The starting design was a nanobody of 118 residues, set against a mostly helical patch of a Vibrio MntA family adenylyltransferase, the antitoxin of a type VII toxin-antitoxin system.

Target: MKSEVLVQALNEVISSDSIVLSYLFGSFATGRNHHKSDIDIAFLPVSPMSDIQVWEFKQSLAQRLRCEVDLVNLMSCNTVLRMQIVNEGKRLVGNGFDFDKFEVETYRMYQDLQMSRAENIKAFKSRWESNADSKIER

Starting design: QVQLVESGGGLVQPGGSLRLSCAASGFTFSDYFMNWYRQVPGQGLEWVTSIASLGSTLYADSVKGRFTVSRDNPKSTVSLQMNSLKPEDTGVYYCMARKAGFGGDNHWGQGTQVTVSS

Predicted starting complex, target first:
């Protein structure tokens, strides 16, 4: 699926004022798709969308593209998935400034997550090493 | 020229069933999402269910498992099977057609009364 086709479908399905940016990701972005693959699209809305608004968006895309579509709302997805989309995704609708801003924010969120995990691992290792100092031999 | 006509409403006891129908004319039915809304006494309009042109459905939590929406594109009809009806399901049920995609107009029917009462 060419990006131009996806961009045209997005512009026909939803107002450009309703979304900040979107990515193609998953198997279609990496080139590992097959003819029954879902099209994975991530989007950042301008304001929160209701479940029915997201459902209509998904179904309108599926109808236009004649292919199953999975949508990820970047406003509410977890940080690990958000980072994966930024790293592996292909930019679709949006301007370069908005993409750059979103990606910088995503990297910062991911660094904060990794720092929190590092502190937890460090605390675990410290307790474990304190117990190991009891000279337990096998 | 666009017309949506609901039918099948009536009086039913709690636990009973009704099947609503909505006949559409004046537009290309297969291009439209079809929706059911209801006006409950003393409350605003409440979304009940939607069915996309290719048949995918979405339900309000209050009706999930009890109501089933379906469409027949060749006949330009949408139906709502309502089972296990409760008094709180009482209201005027409206069919609404919404064109898929950006900028489409909404078309509303006149409504059909459903009353669930002992």
């Amino acid at each position: 699926m060419k990006s131009e086709v996806l961009v045209q479908a997005l512009n026909e399905v939803i107002s450009s004022d309703s979304i900040v940016l979107s990515y193609l990701f998953g198997s279609f972005a990496t080139g590992r798709n097959h003819h029954k693959s879902d099209i994975d699209i991530a989007f950042l809305p301008v304001s929160p969308m209701s479940d029915i608004q997201v459902w209509e968006f998904k179904q309108s895309l599926a109808q236009r593209l004649r292919c199953e579509v999975d949508l990820v709302n970047l406003m509410s997805c977890n940080t690990v998935l958000r980072m994966q989309i930024v790293n592996e995704g292909k930019r679709l609708v949006g301007n370069g400034f908005d993409f750059d801003k979103f990606e910088v924010e995503t990297y910062r969120m991911y660094q904060d997550l990794q720092m929190s995990r590092a502190e937890n691992i460090k605390a675990f290792k410290s307790r474990w090493e304190s117990n190991a100092d009891s000279k337990i031999e096998r | 020229q666009v017309q949506l006509v609901e039918s099948g409403g009536g009086l039913v006891q709690p636990g009973g069933s009704l099947r609503l129908s909505c006949a559409a004319s004046g537009f290309t039915f297969s291009d439209y999402f079809m929706n059911w809304y209801r006006q409950v006494p003393g409350q605003g309009l409440e979304w009940v269910t939607s069915i996309a042109s290719l048949g995918s459905t979405l339900y309000a939590d209050s009706v999930k498992g009890r109501f089933t929406v379906s469409r027949d594109n060749p006949k330009s009809t949408v139906s709502l099977q309502m089972n296990s009806l409760k008094p709180e399901d009482t209201g005027v049920y409206y069919c609404m057609a919404r064109k898929a995609g950006f900028g489409g107009d909404n078309h509303w029917g006149q409504g059909t009364q459903v009353t669930v009462s002992s």

All structures and binding effects described here were computed rather than measured in a laboratory. Residues are numbered sequentially along each chain, not by an antibody scheme.

The nanobody's Phe33, in CDR1, lay across the target's helical residues Trp55, Glu56, Gln59 and Ser60. From CDR2, Ser50, Ala52 and Leu58 gathered around Trp55, with Ala52 also meeting Gln59. Leu58 and the framework's Trp47 covered the target's Ile52. The binder's Ser53 hydrogen-bonded to Gln63, and its Ser56 to Trp55 and Gln59. In CDR3, Arg98 formed a salt bridge with the target's Glu56, while Phe102 made backbone-to-backbone hydrogen bonds with Glu12 and Val13 and rested against Ile14 and Ser15. This design was the first running best, and every change below is to the binder.

The predicted effect of R98H with F102L on binding was strongly unfavorable. The design could not be placed reliably on the target. Histidine is shorter than arginine and mostly uncharged, so it probably could not maintain the salt bridge to Glu56, although the loss of Phe102's ring may also have mattered.

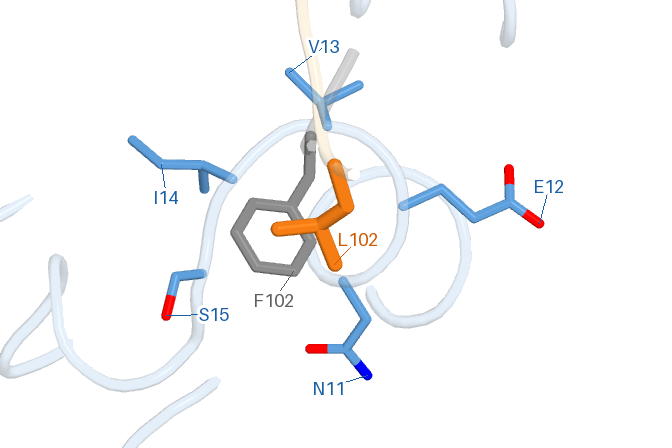
F102L beside target residues Asn11 to Ser15, with the old side chain gray, the new one orange and the target blue. Here and below, any dashes link polar atoms that lie close in one sampled model; the description keeps to bonds found in a majority of the models.

When A52N and L58W were introduced into the running best, predicted binding declined sharply, and no dependable pose emerged. Both positions bordered the target's Trp55, where two larger side chains may have been more than the space allowed.

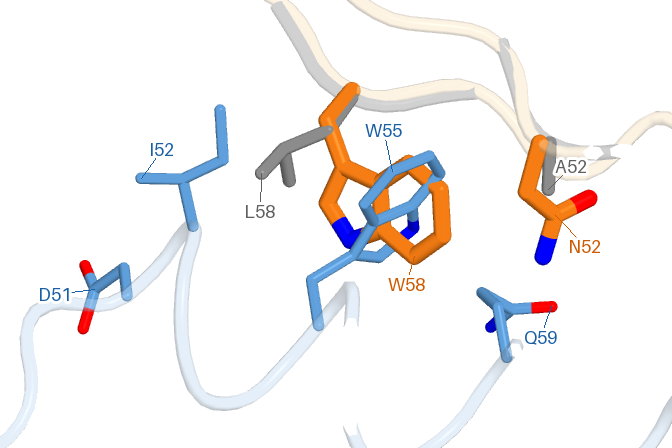
L58W and A52N overlaid on the earlier pose, near the target's Ile52, Trp55 and Gln59.

Introduced into the running best, L54T and S56H produced no net change in predicted binding and were not kept. The binder's position 54 merely went from grazing Gln63 to grazing Gln59. His56 leaned on Gln59 without the serine's two hydrogen bonds, suggesting that those bonds were dispensable or compensated for.

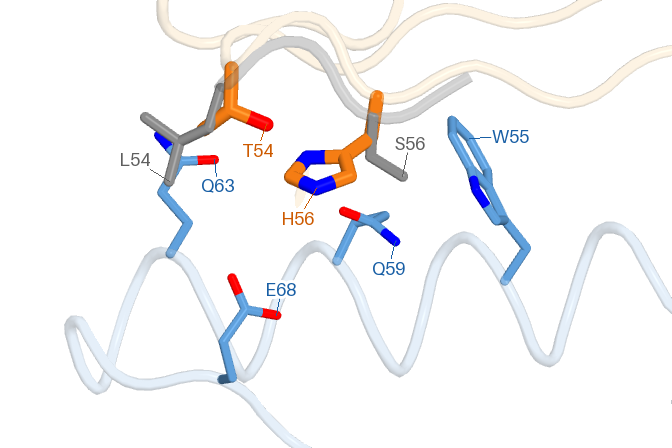
S56H and L54T with the target's Trp55, Gln59 and Gln63.

In silico, S53M with G101A raised affinity, and this design became the running best. Met53 traded serine's hydrogen bond for packing against the target's Gln63, a job suited to its long, flexible side chain. Ala101 touched the target only lightly, but its neighbor Ala100 gained a backbone hydrogen bond to Arg64, perhaps because alanine stiffened CDR3. Phe33 lost contact with Ser60, and Phe102 its bond to Val13. Neither change could be credited alone.

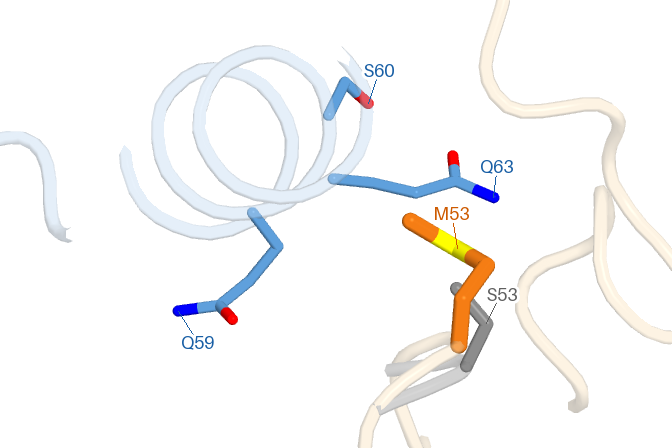
S53M with the target's Gln59, Ser60 and Gln63.

For A52F with F102M, the computed effect on binding was heavily unfavorable, leaving the pose uncertain. A phenyl ring probably could not fit where Ala52's methyl met the target's Trp55 and Gln59, though methionine's share of the loss was unknown.

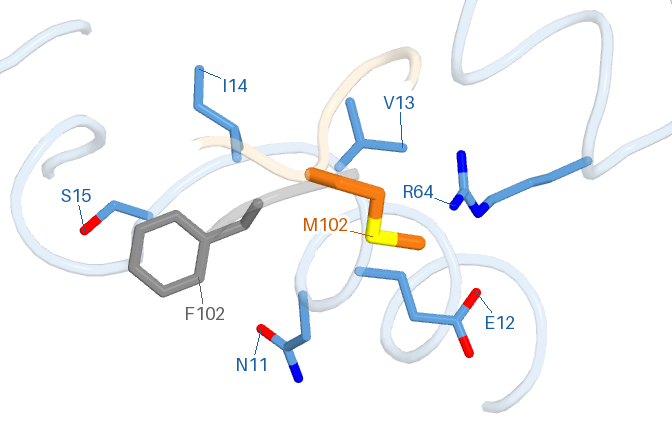
F102M overlaid on the earlier pose, near the target's Asn11 to Ser15 and Arg64.

When N35L and I51V were introduced, predicted binding improved, and both were carried into the new running best. The binder's Asn35 had made no lasting target contact; Leu35 just brushed Glu56, and Val51 brushed Trp55 as isoleucine had. Elsewhere, Arg98 added packing to its salt bridge with Glu56 and Phe102 regained its bond to Val13, while Ser56 lost its bond to Trp55. The benefit may therefore have been indirect, through a settling of nearby residues.

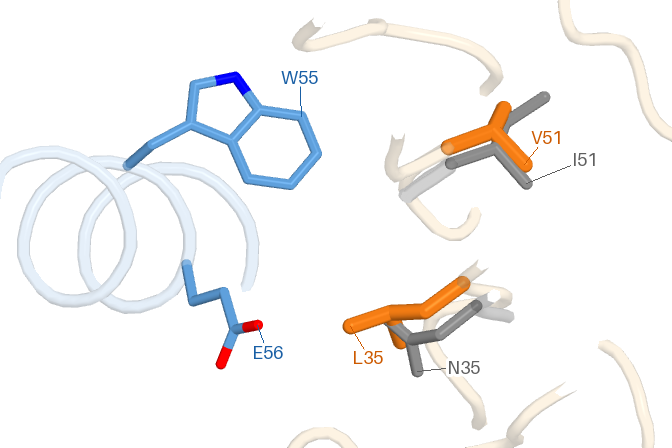
I51V and N35L with the target's Trp55 and Glu56.

Introduced into the running best, F33L and S56Y produced a large loss in predicted binding, with no trustworthy placement. Leucine lacks the flat face that Phe33 had spread over the target's Trp55, Glu56 and Gln59. Tyrosine might also have crowded Gln59, although histidine had been accommodated there.

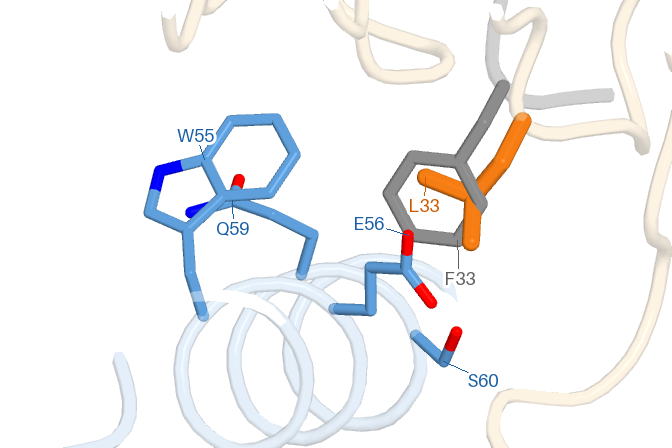
F33L with the target's Trp55, Glu56, Gln59 and Ser60.

In silico, T57N with F102V left affinity about the same, and the running best stood. Like threonine, the binder's Asn57 only skimmed Trp55. Val102 lost the backbone bond to Val13 but kept the one to Glu12, and nestled against Glu12 through Ser15. An aromatic ring thus seemed optional here.

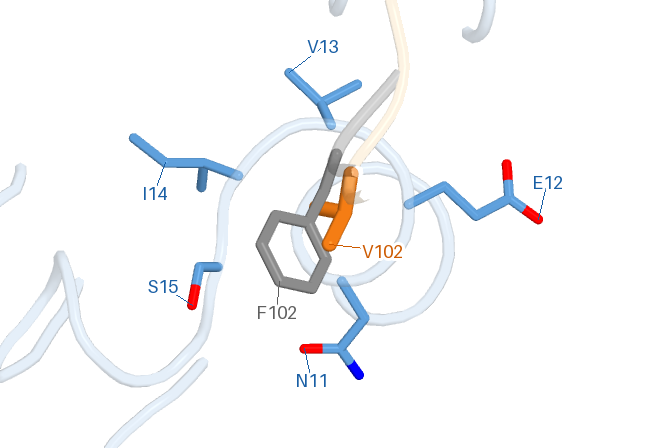
F102V with the target's Asn11 to Ser15.

The predicted effect of A52N with A101G was a steep loss of binding, and no convincing pose was found. Glycine at 101 had been compatible with the starting pose, so suspicion fell more on asparagine, which put a larger, polar group against the target's Trp55 and Gln59.

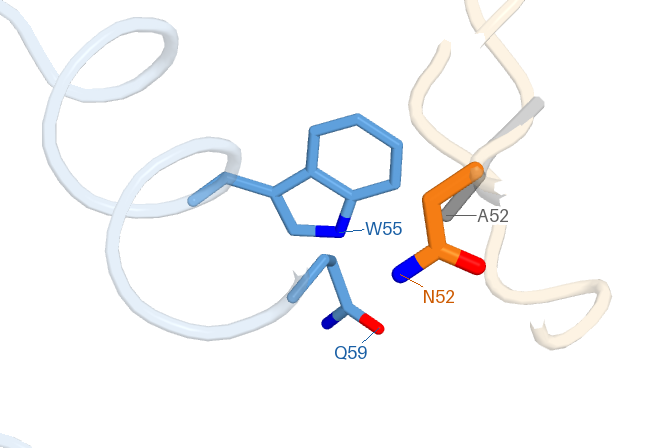
A52N overlaid on the earlier pose, with the target's Trp55 and Gln59.

When S50N and A52V were introduced, modelled binding fell a long way and the complex had no settled arrangement. Both replaced small side chains lying directly on the target's Trp55, so even modest extra bulk may have held the surfaces apart.

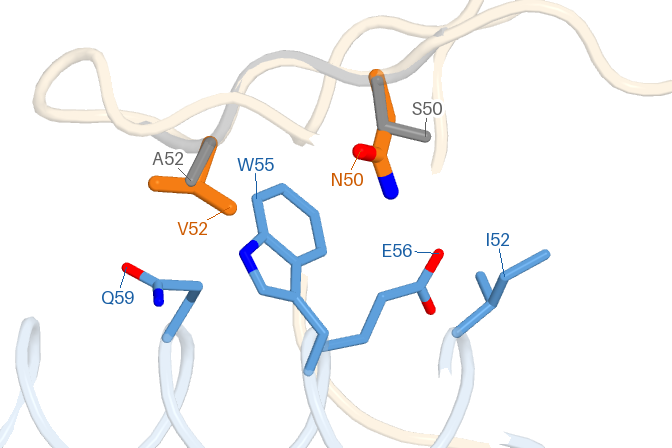
A52V and S50N overlaid on the earlier pose, near the target's Ile52, Trp55, Glu56 and Gln59.

Introduced into the running best, F33E and A100N produced a severe drop in predicted binding, again without a reliable pose. Glu33 removed the aromatic ring and would have brought a negative charge near the target's Glu56, a plausible repulsion. Ala100 had bonded to Arg64 through its backbone, which asparagine could in principle also do.

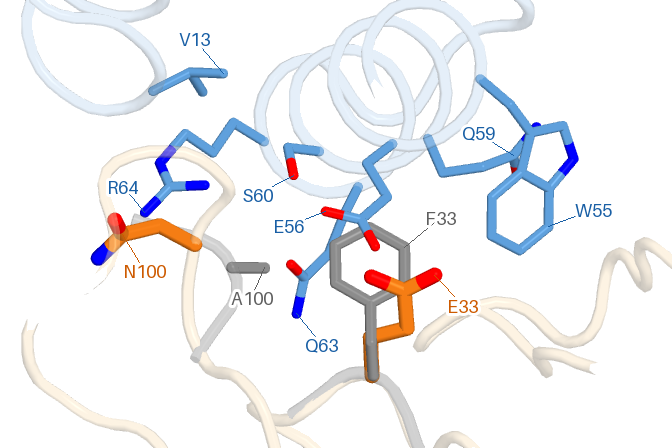
F33E and A100N overlaid on the earlier pose, with target residues including Trp55, Glu56 and Arg64.

In silico, M53S with L54D lowered affinity greatly, and the binder's position became uncertain. Serine gave up methionine's packing against the target's Gln63, yet it had served in the starting design. Asp54 may therefore have contributed, although Leu54's slight contact with Gln63 offered little explanation.

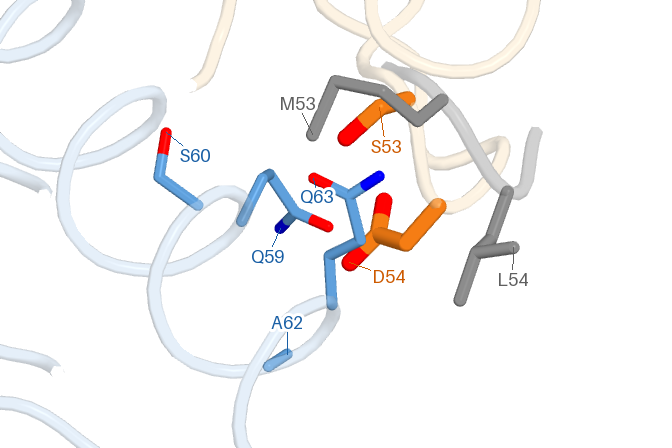
M53S and L54D overlaid on the earlier pose, near the target's Gln59, Ala62 and Gln63.

For A52H with R98K, the computed effect on binding was deeply unfavorable, and no pose could be trusted. Histidine presumably crowded the target's Trp55 and Gln59. Lysine kept the positive charge that suited Glu56, but this pairing could not show whether it could stand in for arginine.

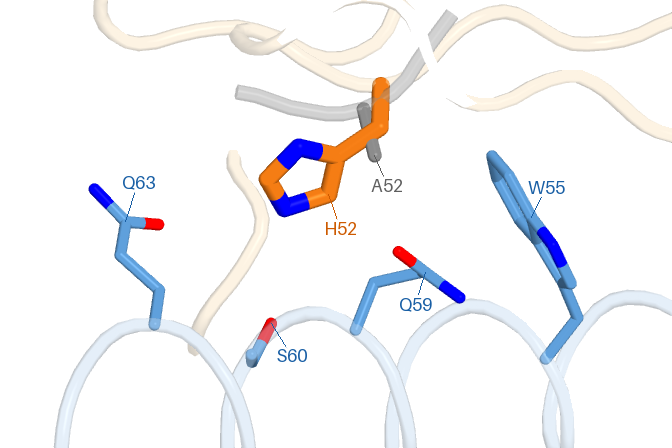
A52H with the target's Trp55, Gln59, Ser60 and Gln63.

When S30D and F102H were introduced, predicted binding held steady, and neither was kept. In CDR1, Asp30 retained the backbone hydrogen bond that Ser30 made to the target's Gln63 in the running best. His102 preserved both backbone bonds, lay along Glu12 to Ser15 and added a hydrogen bond to Asn11's backbone. The extra contact brought no evident gain, perhaps because polar groups must shed water to pair up.

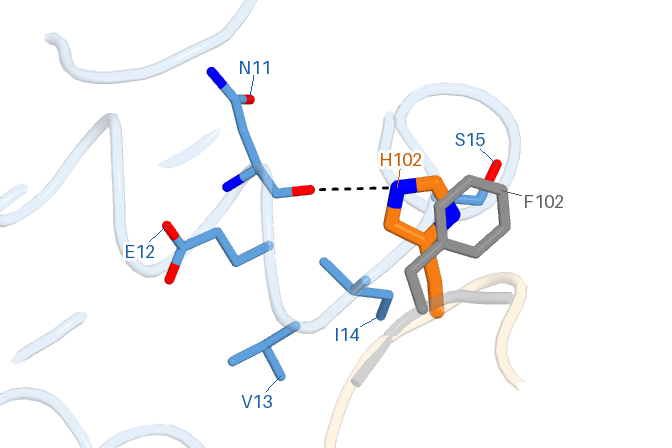
F102H with the target's Asn11 to Ser15.

Introduced into the running best, S30N and L35P made no real difference to predicted binding and were set aside. Asn30 kept the backbone bond to the target's Gln63, which does not require a particular side chain. Pro35 lost leucine's faint touch on Glu56, suggesting that this contact mattered little.

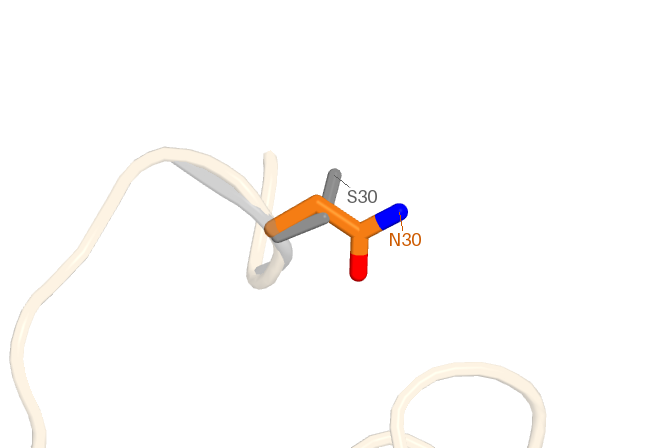
S30N, with no target residue close enough to be drawn.

In silico, M53S with R98T cut affinity drastically. Ser53 recovered its hydrogen bond to the target's Gln63, but the short, neutral Thr98 made no lasting contact in place of the salt bridge to Glu56. The pose shifted, breaking the backbone bonds from Ser30 to Gln63, Ala100 to Arg64 and Phe102 to Glu12. Since the start had tolerated Ser53, losing arginine was the likelier cause.

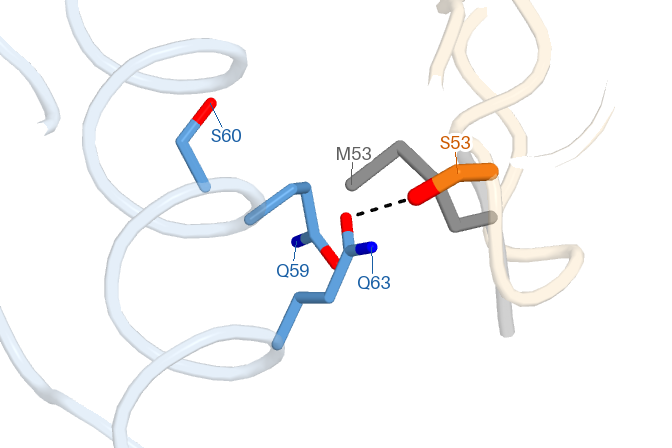
M53S with the target's Gln59, Ser60 and Gln63.

The predicted effect of L35N with A52N on binding was strongly unfavorable, with no credible pose. Asn35 simply restored a starting residue, so the chief suspect was again Asn52, pressed against the target's Trp55 and Gln59.

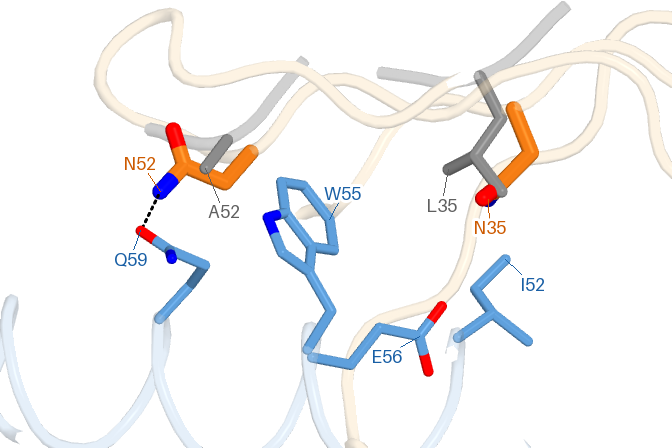
A52N and L35N with the target's Ile52, Trp55, Glu56 and Gln59.

The best design overall carried N35L, I51V, S53M and G101A. Its predicted binding was far better than the start's, though the modelled interface was only moderately certain.

Final design: QVQLVESGGGLVQPGGSLRLSCAASGFTFSDYFMLWYRQVPGQGLEWVTSVAMLGSTLYADSVKGRFTVSRDNPKSTVSLQMNSLKPEDTGVYYCMARKAAFGGDNHWGQGTQVTVSS

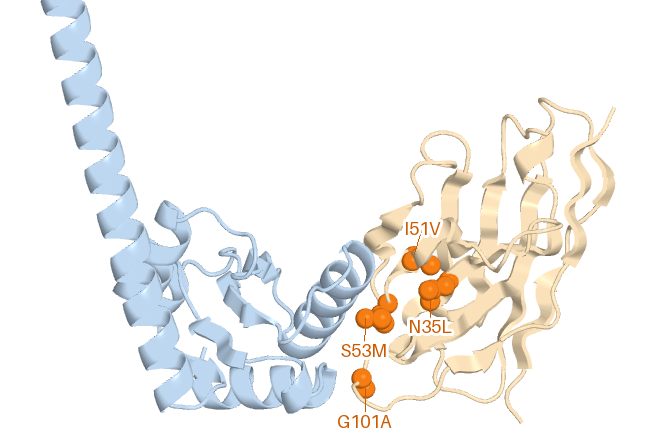
The whole final complex, with the target pale blue, the binder pale orange and the side chains that differ from the start as orange spheres.

For this target, the predictions favored a close fit around Trp55 and Gln59: aromatic Phe33, small Ser50 and Ala52, and hydrophobic Trp47 and Leu58 covering the target's Ile52. They also favored the long, positive Arg98 facing Glu56. The gains came with Met53 and Ala101 together, then Leu35 and Val51 together. The binder's positions 30, 100 and 102 held on through their backbones, to Gln63, Arg64 and the Glu12–Val13 stretch respectively, and there was room for variety at 30 and 102, the latter accepting phenylalanine, valine or histidine.

The predictions argued against enlarging Ala52, giving up Phe33's ring or removing the charge at 98, since every design that did so fared far worse. Because changes always came in pairs, these remain inferences, best supported at position 52, where the loss recurred with many different partners.